Antibody Fv substitutions against a Rhodococcus Activator of Hsp90 ATPase homologue 1/2-like C-terminal domain-containing protein

Target sequence: MDASSSITRTVVVNAPRSAVWAAITDPDKISQWFGQRTSLDLSVGGKAAFTWDEHGTARAVVTEVDEPNTFGFRWAADMDADPVIGNSTLVRFTLSEHASGTELTVVETGFDTLDRDVADQKRAREGNVQGWHAELDELVAYLHGVKA

Starting Fv: VH: EVQLQQSGPELVQPGASVKISCKTSGYPLVFLIIHWVKQSHGKSLEWIGGIRAKFGRTSYKQSFKDKATLTVDKSSSTAYMELNSLTSEDSAVYYCATSTFYYWGQGTLVTVSA VL: DILLTQSPAILSVSPGERVSFSCRASQSVGAFLHWFQQRINGSPRLLIEYASTLASGIPSRFSGSGSGTDFTLTINSVESEDIADYYCQQSLDEPYTFGSGTKLEIK

This is the structural model for those sequences.
């Protein structure tokens, strides 16, 4: 997988897969670790919106729902824009068994398809690398408390 | 270790207000939700509300919406709960706890004199 | 609000006996059910999270089972240090709620 065009992040959560699934697909729970407000129609083709008051709303369309294993969506790279090819990336969450609970992997792909020059594609990716790192730390804290 | 250190016991008169502190250490407060829980003598635990420290967003049990105010001070890593218009029914031990109630403060006894 | 009903109010057992605590939810909470121990003058201590996952540092004599509406905490060989009140708590929906508790006494 080309590191310049994709993001992969894995965390382990000491919680059952059903609890992790709820945390990433229930809008009320999503709002506890990912932005401030969420709307989500959890079906393929359903609309989603994730809002950070100081940044705007990331609009998305659900691409994959395989409960309790896989949740995917395509979301706009720019806040307040509709996700279409050229302005969007694909996000996929995958849940699997782990000895300590649940392994959650997020993959975001398609930065090289953004209608921007290469430097701006890389900046978009780099921003989301930092964003996923922070947001997944919040998810782990939300579901399991803190790991020392 | 995550540790929650609460302020000491309060003896107050009816009608007064009290502000209880909950200082966190061992993990950044900004990544936490701080919950507050009431326990009247001889009774079960009652969730008051929670605050997401990163944004200061609060949620409250309906019965506490006009009684309690939750805040955070990120610079001092301290969460606060203010209880207003105190009555004898507010006499209790009050706890702070982290997300998922994994870590708890030691409790703060509030006694409202009759 | 989701009501959690704990029974019995008091369990009185001899050291070494197996004891079970019951918690029934007024509606399904899935796996979002947790168990706490509170000794006299102490803070609540998490024992079991998500119905059956043993919290860090908790002795293996504690276990949890159930899903949906019916949940059980079990101590397979009671020790004197287990004298405490035990509470269940749900985290599926706000307001989060606790059961009324079960007091464990040692004969």
């Amino acid at each position: 997988m080309d590191a310049s065009s994709s993001i992969t992040r894995t965390v382990v959560v000491n919680a059952p897969r059903s609890a992790v699934w709820a945390a990433i697909t229930d809008p009320d729970k999503i709002s506890q670790w990912f932005g401030q407000r969420t709307s989500l129609d959890l079906s393929v083709g359903g609309k989603a919106a994730f809002t950070w008051d100081e940044h705007g709303t990331a609009r998305a369309v659900v691409t994959e729902v395989d409960e309790p294993n896989t949740f995917g969506f395509r979301w706009a790279a720019d806040m307040d824009a509709d996700p279409v090819i050229g302005n969007s990336t694909l996000v996929r969450f995958t849940l699997s068994e782990h000895a300590s609970g649940t392994e959650l992997t997020v993959v975001e792909t398609g930065f090289d398809t953004l209608d921007r020059d290469v430097a701006d594609q890389k900046r978009a990716r780099e921003g989301n690398v930092q964003g996923w790192h922070a947001e997944l730390d919040e998810l782990v804290a939300y579901l399991h408390g803190v790991k020392a | 270790e995550v540790q929650l250190q609460q302020s000491g016991p309060e003896l107050v008169q009816p009608g007064a207000s009290v502000k209880i502190s909950c200082k966190t250490s061992g993990y950044p407060l900004v990544f936490l939700i701080i919950h507050w829980v009431k326990q009247s003598h001889g009774k079960s635990l009652e969730w008051i509300g929670g605050i997401r420290a990163k944004f200061g967003r609060t949620s409250y049990k309906q019965s506490f919406k006009d009684k309690a105010t939750l805040t955070v001070d990120k610079s001092s890593s301290t969460a606060y709960m203010e209880l207003n218009s105190l009555t004898s029914e507010d006499s209790a031990v009050y706890y702070c706890a982290t997300s998922t109630f994994y870590y708890w403060g030691q409790g703060t006894l509030v006694t409202v004199s009759a | 609000d989701i009501l959690l009903t704990q029974s019995p109010a008091i369990l009185s057992v001899s050291p070494g006996e197996r004891v079970s605590f019951s918690c029934r939810a007024s509606q399904s909470v899935g796996a979002f059910l947790h168990w706490f121990q509170q000794r006299i003058n102490g803070s609540p201590r998490l024992l079991i999270e998500y119905a059956s996952t043993l919290a860090s540092g908790i002795p293996s004599r504690f276990s949890g089972s159930g899903s949906g509406t019916d949940f059980t905490l079990t101590i397979n060989s009671v020790e004197s240090e287990d004298i405490a009140d035990y509470y269940c708590q749900q985290s599926l929906d706000e307001p989060y709620t606790f059961g009324s508790g079960t007091k464990l006494e040692i004969k």

The site is mostly helical. In the starting model, the heavy chain (HC) meets target Ser31 to Gln36, the acidic Glu138 and the stretch around Tyr142. The light chain (LC) covers a largely nonpolar patch around target Pro16 and Ala19 and reaches Lys29, Leu143 and His144. Antibody residues are marked HC or LC and numbered sequentially along each chain.

All structures and outcomes here come from computation, and none has been measured. Each mutant is built on and compared with the template, the best design up to that point.

The first mutant, HC Arg52 to Trp with HC Thr100 to Ile, is far less likely to bind, by the model. In the template, the arginine in CDR-H2 hydrogen bonds to the backbone of target Ser31, Gln32, Trp33 and Gly35 and forms a salt bridge with Glu138. The threonine in CDR-H3 rests against target Leu143 and His144. The mutant cannot be placed reliably. A bulky, neutral indole probably cannot replace the arginine's polar network, though either substitution could be responsible.

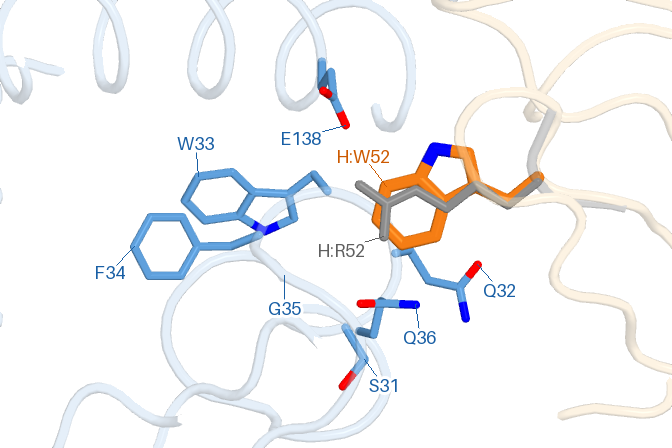
HC Arg52 to Trp, overlaid on the template's pose near target Ser31 to Gln36 and Glu138, with the old side chain gray, the new one orange and target residues blue. Dashes in these pictures mark polar contacts in a single prediction; a bond that most other predictions lack is treated as absent in the text.

With HC Lys54 to Arg and LC Leu92 to Tyr, predicted affinity increases. HC Arg54 keeps the salt bridge to target Glu138 and now also lies against that residue. LC Tyr92, in CDR-L3, retains a backbone hydrogen bond to target Lys29 and adds packing there. The broader side chains may fit more snugly, outweighing some packing lost elsewhere, but their separate contributions are unknown. Both enter the template.

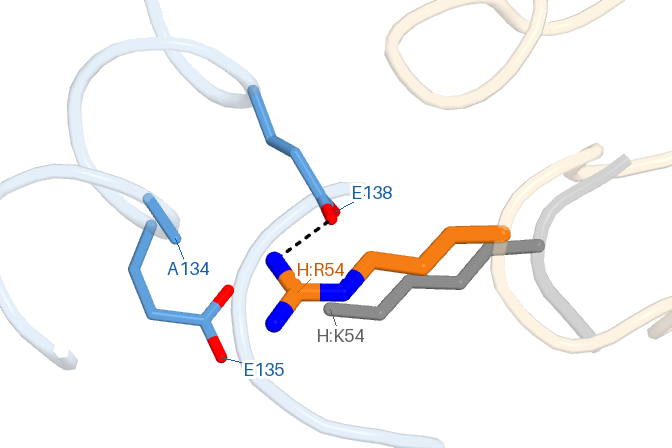
HC Lys54 to Arg beside target Ala134, Glu135 and Glu138.

Changing HC Arg57 to Ser makes the modelled interaction stronger. This CDR-H2 arginine donates a hydrogen bond to the backbone of target Ser31, whereas serine has no lasting contact, so the contacts do not explain the gain. Holding a long, flexible side chain in place may cost more than its bond returns. The serine is carried forward.

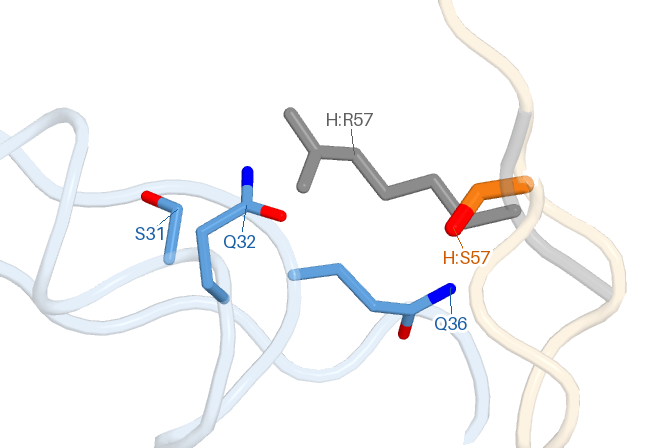
HC Arg57 to Ser near target Ser31, Gln32 and Gln36.

On substituting HC Arg52 to Asn, predicted affinity decreases sharply. The model finds no dependable binding arrangement, and here a single substitution is responsible. Asparagine can form hydrogen bonds, but it has no charge to pair with target Glu138 and is probably too short to reach the backbone around target Gln32. The template keeps its arginine.

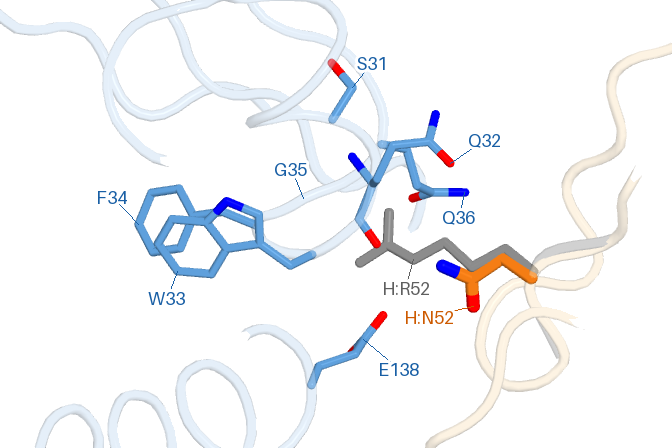
HC Arg52 to Asn on the template's pose, with target Ser31 to Gln36 and Glu138.

HC Phe31 to Leu together with LC Tyr50 to His is expected to hurt greatly. The template's phenylalanine, in CDR-H1, touches target Asp137. Its tyrosine, in CDR-L2, covers target Ala15, Pro16 and Ala19 and hydrogen bonds to the backbone of Leu143. The smaller, more polar histidine may suit that patch poorly, but the mutant's placement is uncertain and the leucine could also contribute. Neither is kept.

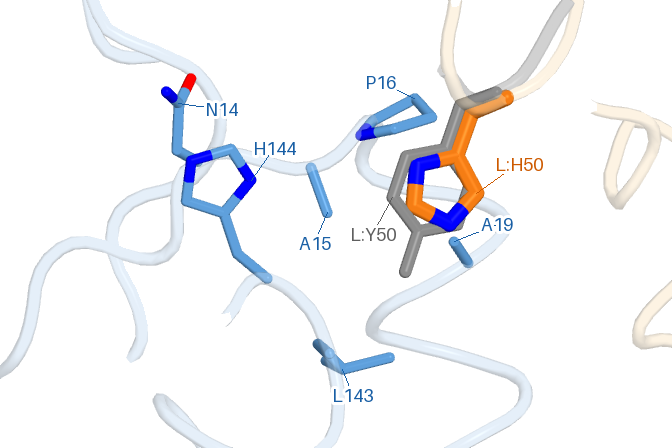
LC Tyr50 to His on the template's pose, with target Ala15, Pro16, Ala19 and Leu143.

The modelled interaction gets much weaker with LC Tyr50 to Gln and LC Tyr92 to Glu. No clear complex emerges, and the template stands. Glutamine offers no ring to lay over target Pro16 and Ala19. Glutamate might seem a natural partner for target Lys29, but the template's bond to that lysine uses the backbone of LC Tyr92, and any added attraction fails to rescue the pair.

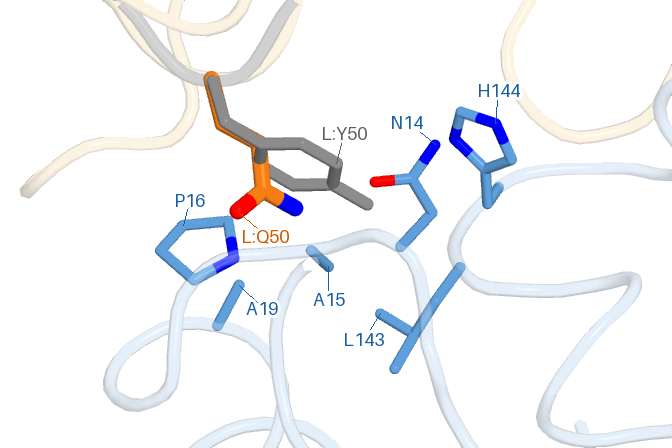
LC Tyr50 to Gln on the template's pose, near target Pro16, Ala19 and Leu143.

A mutant combining HC Phe55 to Ser and LC Tyr92 to Gln is much less likely to bind, by the model. Serine removes the CDR-H2 ring that leans on target Gln36, while glutamine could in principle keep the backbone bond to target Lys29. Lost aromatic surface is a plausible cause, but without a trustworthy structure or separate mutants it cannot be assigned to either position. Both are dropped.

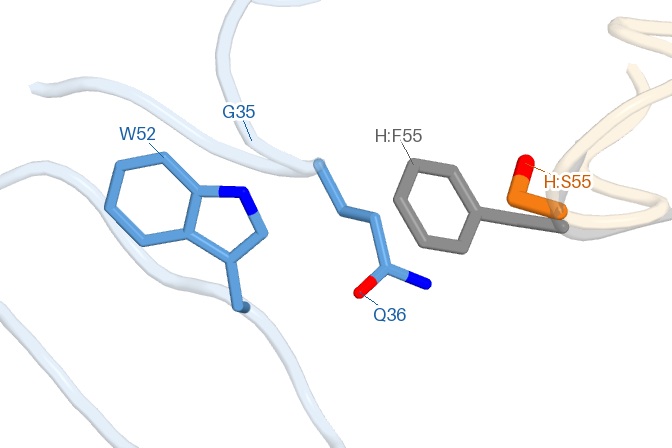
HC Phe55 to Ser on the template's pose, with target Gly35, Gln36 and Trp52.

For HC Arg52 to Lys with HC Arg54 to Gly, predicted affinity decreases. Of the network made by HC Arg52, lysine keeps only the bond to the backbone of target Gln32. Glycine gives up the salt bridges that HC Arg54 makes in this template with target Glu135 and Glu138. Elsewhere, packing shifts and LC Asp93 approaches the like-charged target Asp28. Neither substituted position now pairs with the glutamates, which probably contributes to the decline. The template is unchanged.

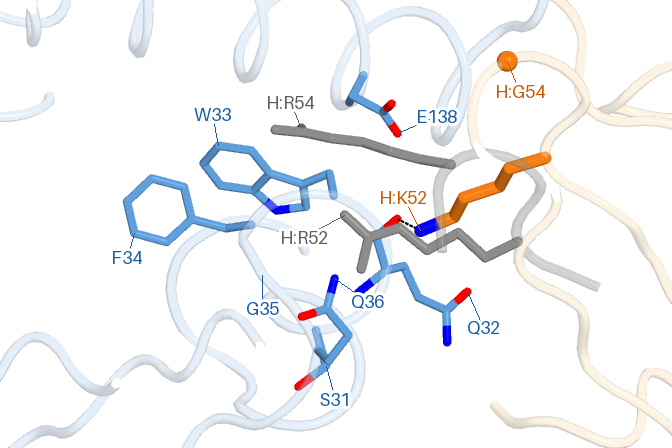
HC Arg52 to Lys and HC Arg54 to Gly, with target Ser31 to Gln36 and Glu138.

Pairing LC Phe32 to Ile with LC Tyr50 to Phe makes the modelled interaction far weaker. In the template, LC Phe32 of CDR-L1 sits against target Ala19, Ala22 and Lys29. Isoleucine swaps its flat face for a branched shape, and LC Phe50 lacks the hydroxyl that presumably bonds to the backbone of target Leu143. Either loss could explain why the model cannot settle on a complex, and neither substitution is retained.

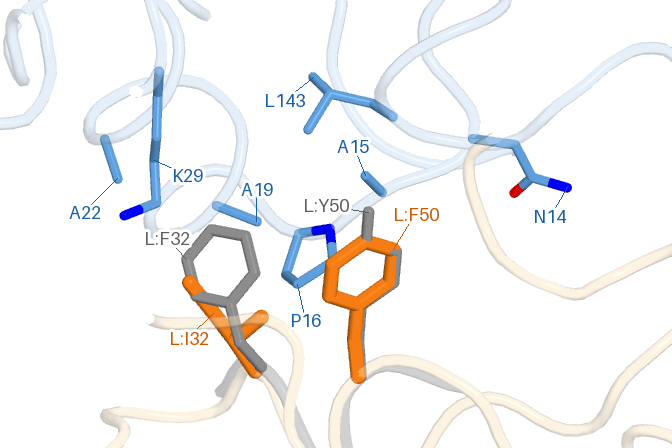
LC Tyr50 to Phe and LC Phe32 to Ile on the template's pose, with target Pro16, Ala19, Ala22, Lys29 and Leu143.

HC Tyr27 to Val with HC Arg52 to Lys leaves predicted affinity about the same. Valine touches target Val146, as the tyrosine does. Lysine again bonds only to the backbone of target Gln32, while other contacts rearrange: HC Ile33 gains target Ala141, for example, and HC Phe55 loses target Gln36. Lysine is therefore tolerable in this setting, perhaps because HC Arg54 remains to pair with target Glu138. The template stays as it is.

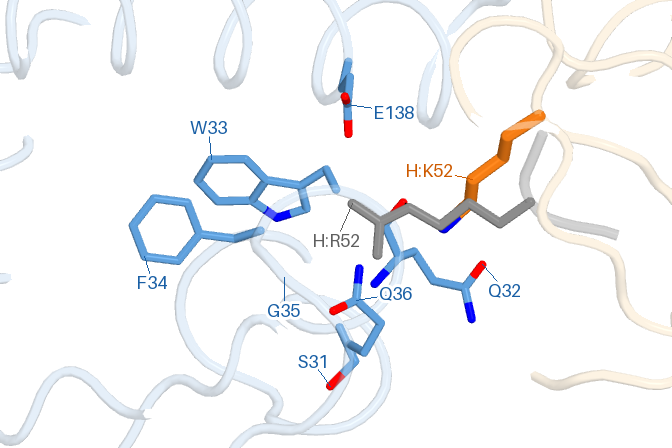
HC Arg52 to Lys beside target Gln32, Trp33 and Glu138.

LC Ser56 to Gln is expected to make little difference. Neither side chain at this CDR-L2 position has a persistent contact with the target, which likely explains the indifference. The substitution is not adopted.

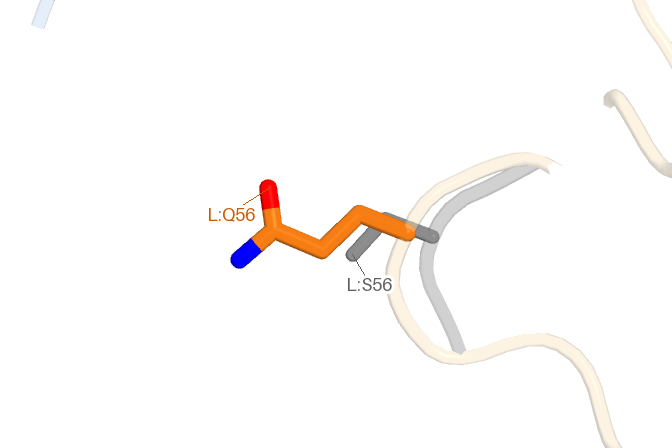
LC Ser56 to Gln, with no target residue near enough to be drawn.

With HC Tyr27 to Asp and HC Ile33 to Met, the Fv is more likely to bind, by the model. Aspartate gives up the contact with target Val146. Where isoleucine touches target Gln32, methionine reaches Trp33, Glu138, Ala141 and Tyr142. Nearby in CDR-H1, HC Leu29 and HC Leu32 replace HC Phe31 against target Asp137, and HC Leu32 also meets target Glu138. The longer, unbranched methionine plausibly fills space that isoleucine cannot, although the aspartate may help reposition the loop. Both join the template.

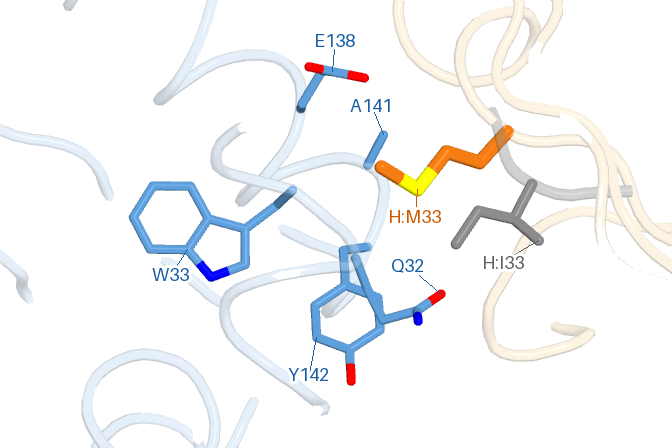
HC Ile33 to Met among target Gln32, Trp33, Glu138, Ala141 and Tyr142.

Combining HC Arg54 to Tyr with LC Tyr50 to Phe decreases predicted affinity steeply. Tyrosine cannot form the arginine's salt bridges with target Glu135 and Glu138, and phenylalanine again has no hydroxyl to offer the backbone of target Leu143. The binding mode is unresolved, so the damage may come from either side of the interface or both. The pair is set aside.

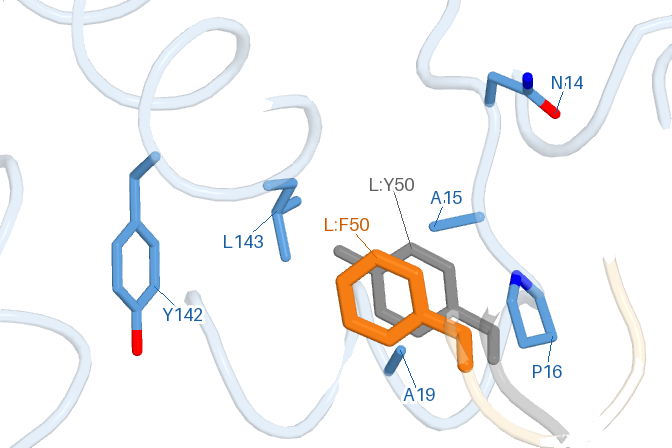
LC Tyr50 to Phe near target Asn14, Pro16, Ala19 and Leu143.

HC Thr100 to His plus LC Phe32 to Ser is expected to hurt badly. Histidine may crowd target Leu143 and His144, where the compact threonine fits, and serine is probably too small and polar to cover target Ala19, Ala22 and Lys29. The model gives no firm placement against which to check either idea, and the template is retained.

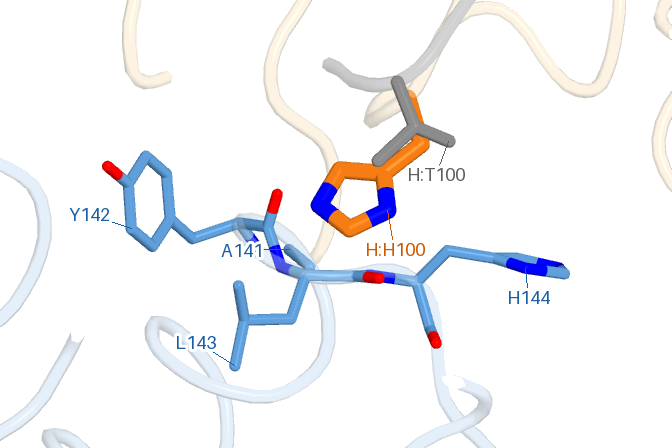
HC Thr100 to His on the template's pose, with target Ala141 to His144.

When the only substitution is LC Phe32 to Leu, the modelled interaction gets much weaker. Leucine is also hydrophobic, yet no convincing complex results. This suggests that the surface formed by target Ala19, Ala22 and Lys29 needs the breadth and flatness of a ring. The phenylalanine stays.

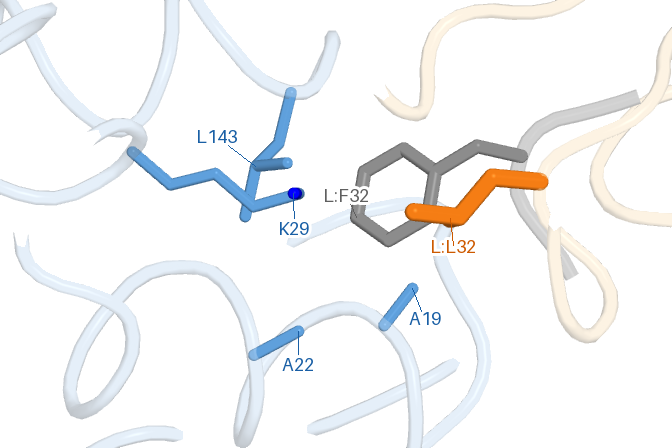
LC Phe32 to Leu on the template's pose, with target Ala19, Ala22, Lys29 and Leu143.

LC Tyr50 to Ile with LC Glu94 to Pro makes the Fv far less likely to bind, by the model. The template's tyrosine spans target Asn14, Ala15, Pro16, Ala19 and Leu143, and isoleucine has neither its ring nor its hydroxyl. The glutamate only grazes target Gln32, so losing the tyrosine is the likelier cause, although proline could distort CDR-L3. The mutant has no well-defined position on the target and is not kept.

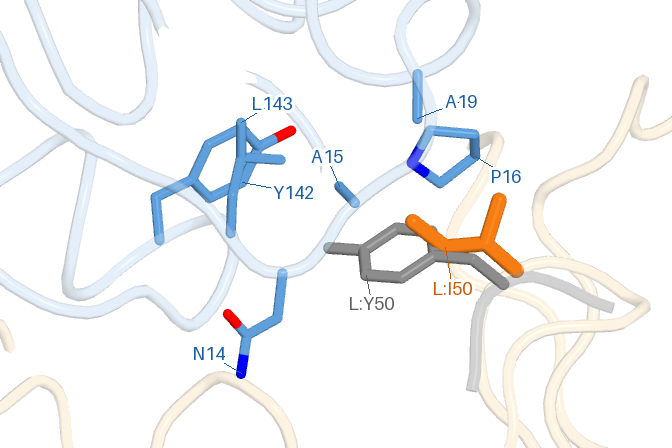
LC Tyr50 to Ile on the template's pose, with target Asn14, Ala15, Pro16, Ala19 and Leu143.

The best design carries HC Tyr27 to Asp, HC Ile33 to Met, HC Lys54 to Arg, HC Arg57 to Ser and LC Leu92 to Tyr. Its modelled interaction is far stronger than that of the starting Fv, and its interface is predicted with confidence.

Final Fv: VH: EVQLQQSGPELVQPGASVKISCKTSGDPLVFLMIHWVKQSHGKSLEWIGGIRARFGSTSYKQSFKDKATLTVDKSSSTAYMELNSLTSEDSAVYYCATSTFYYWGQGTLVTVSA VL: DILLTQSPAILSVSPGERVSFSCRASQSVGAFLHWFQQRINGSPRLLIEYASTLASGIPSRFSGSGSGTDFTLTINSVESEDIADYYCQQSYDEPYTFGSGTKLEIK

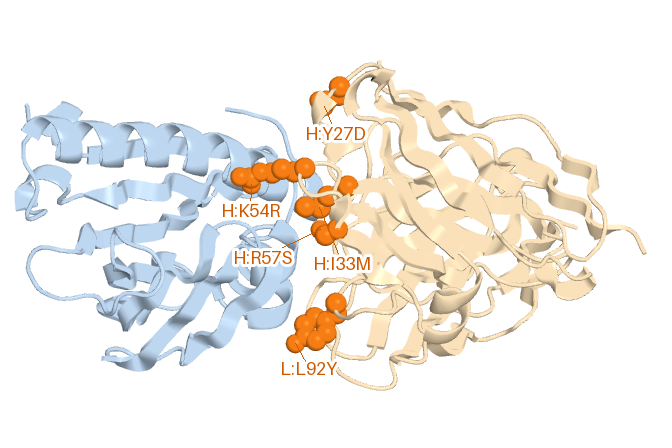
The whole final complex, with the target pale blue, the Fv pale orange and side chains that differ from the start as orange spheres.

Against this target, the predictions favor positive charge in CDR-H2. HC Arg52 links the backbone around target Gln32 to Glu138, and HC Arg54 pairs with target Glu135 and Glu138. Lysine at HC position 52 is tolerated in one mutant that keeps HC Arg54. The preference for charge is local, since a small serine does better than arginine at HC position 57. A long, flexible nonpolar side chain at HC position 33 and tyrosine at LC position 92 also appear suitable, though each arrives with a second substitution.

On the nonpolar patch around target Ala19, the predictions favor aromatic rings: phenylalanine at LC position 32, where even leucine fares poorly, and tyrosine at LC position 50, which also bonds to the target backbone. Every mutant replacing LC Tyr50, HC Phe55 or the compact HC Thr100 has much lower predicted affinity, although none isolates those positions. The changes to avoid are neutral residues at HC positions 52 and 54, loss of these aromatic rings or the LC Tyr50 hydroxyl, and probably extra bulk at HC position 100.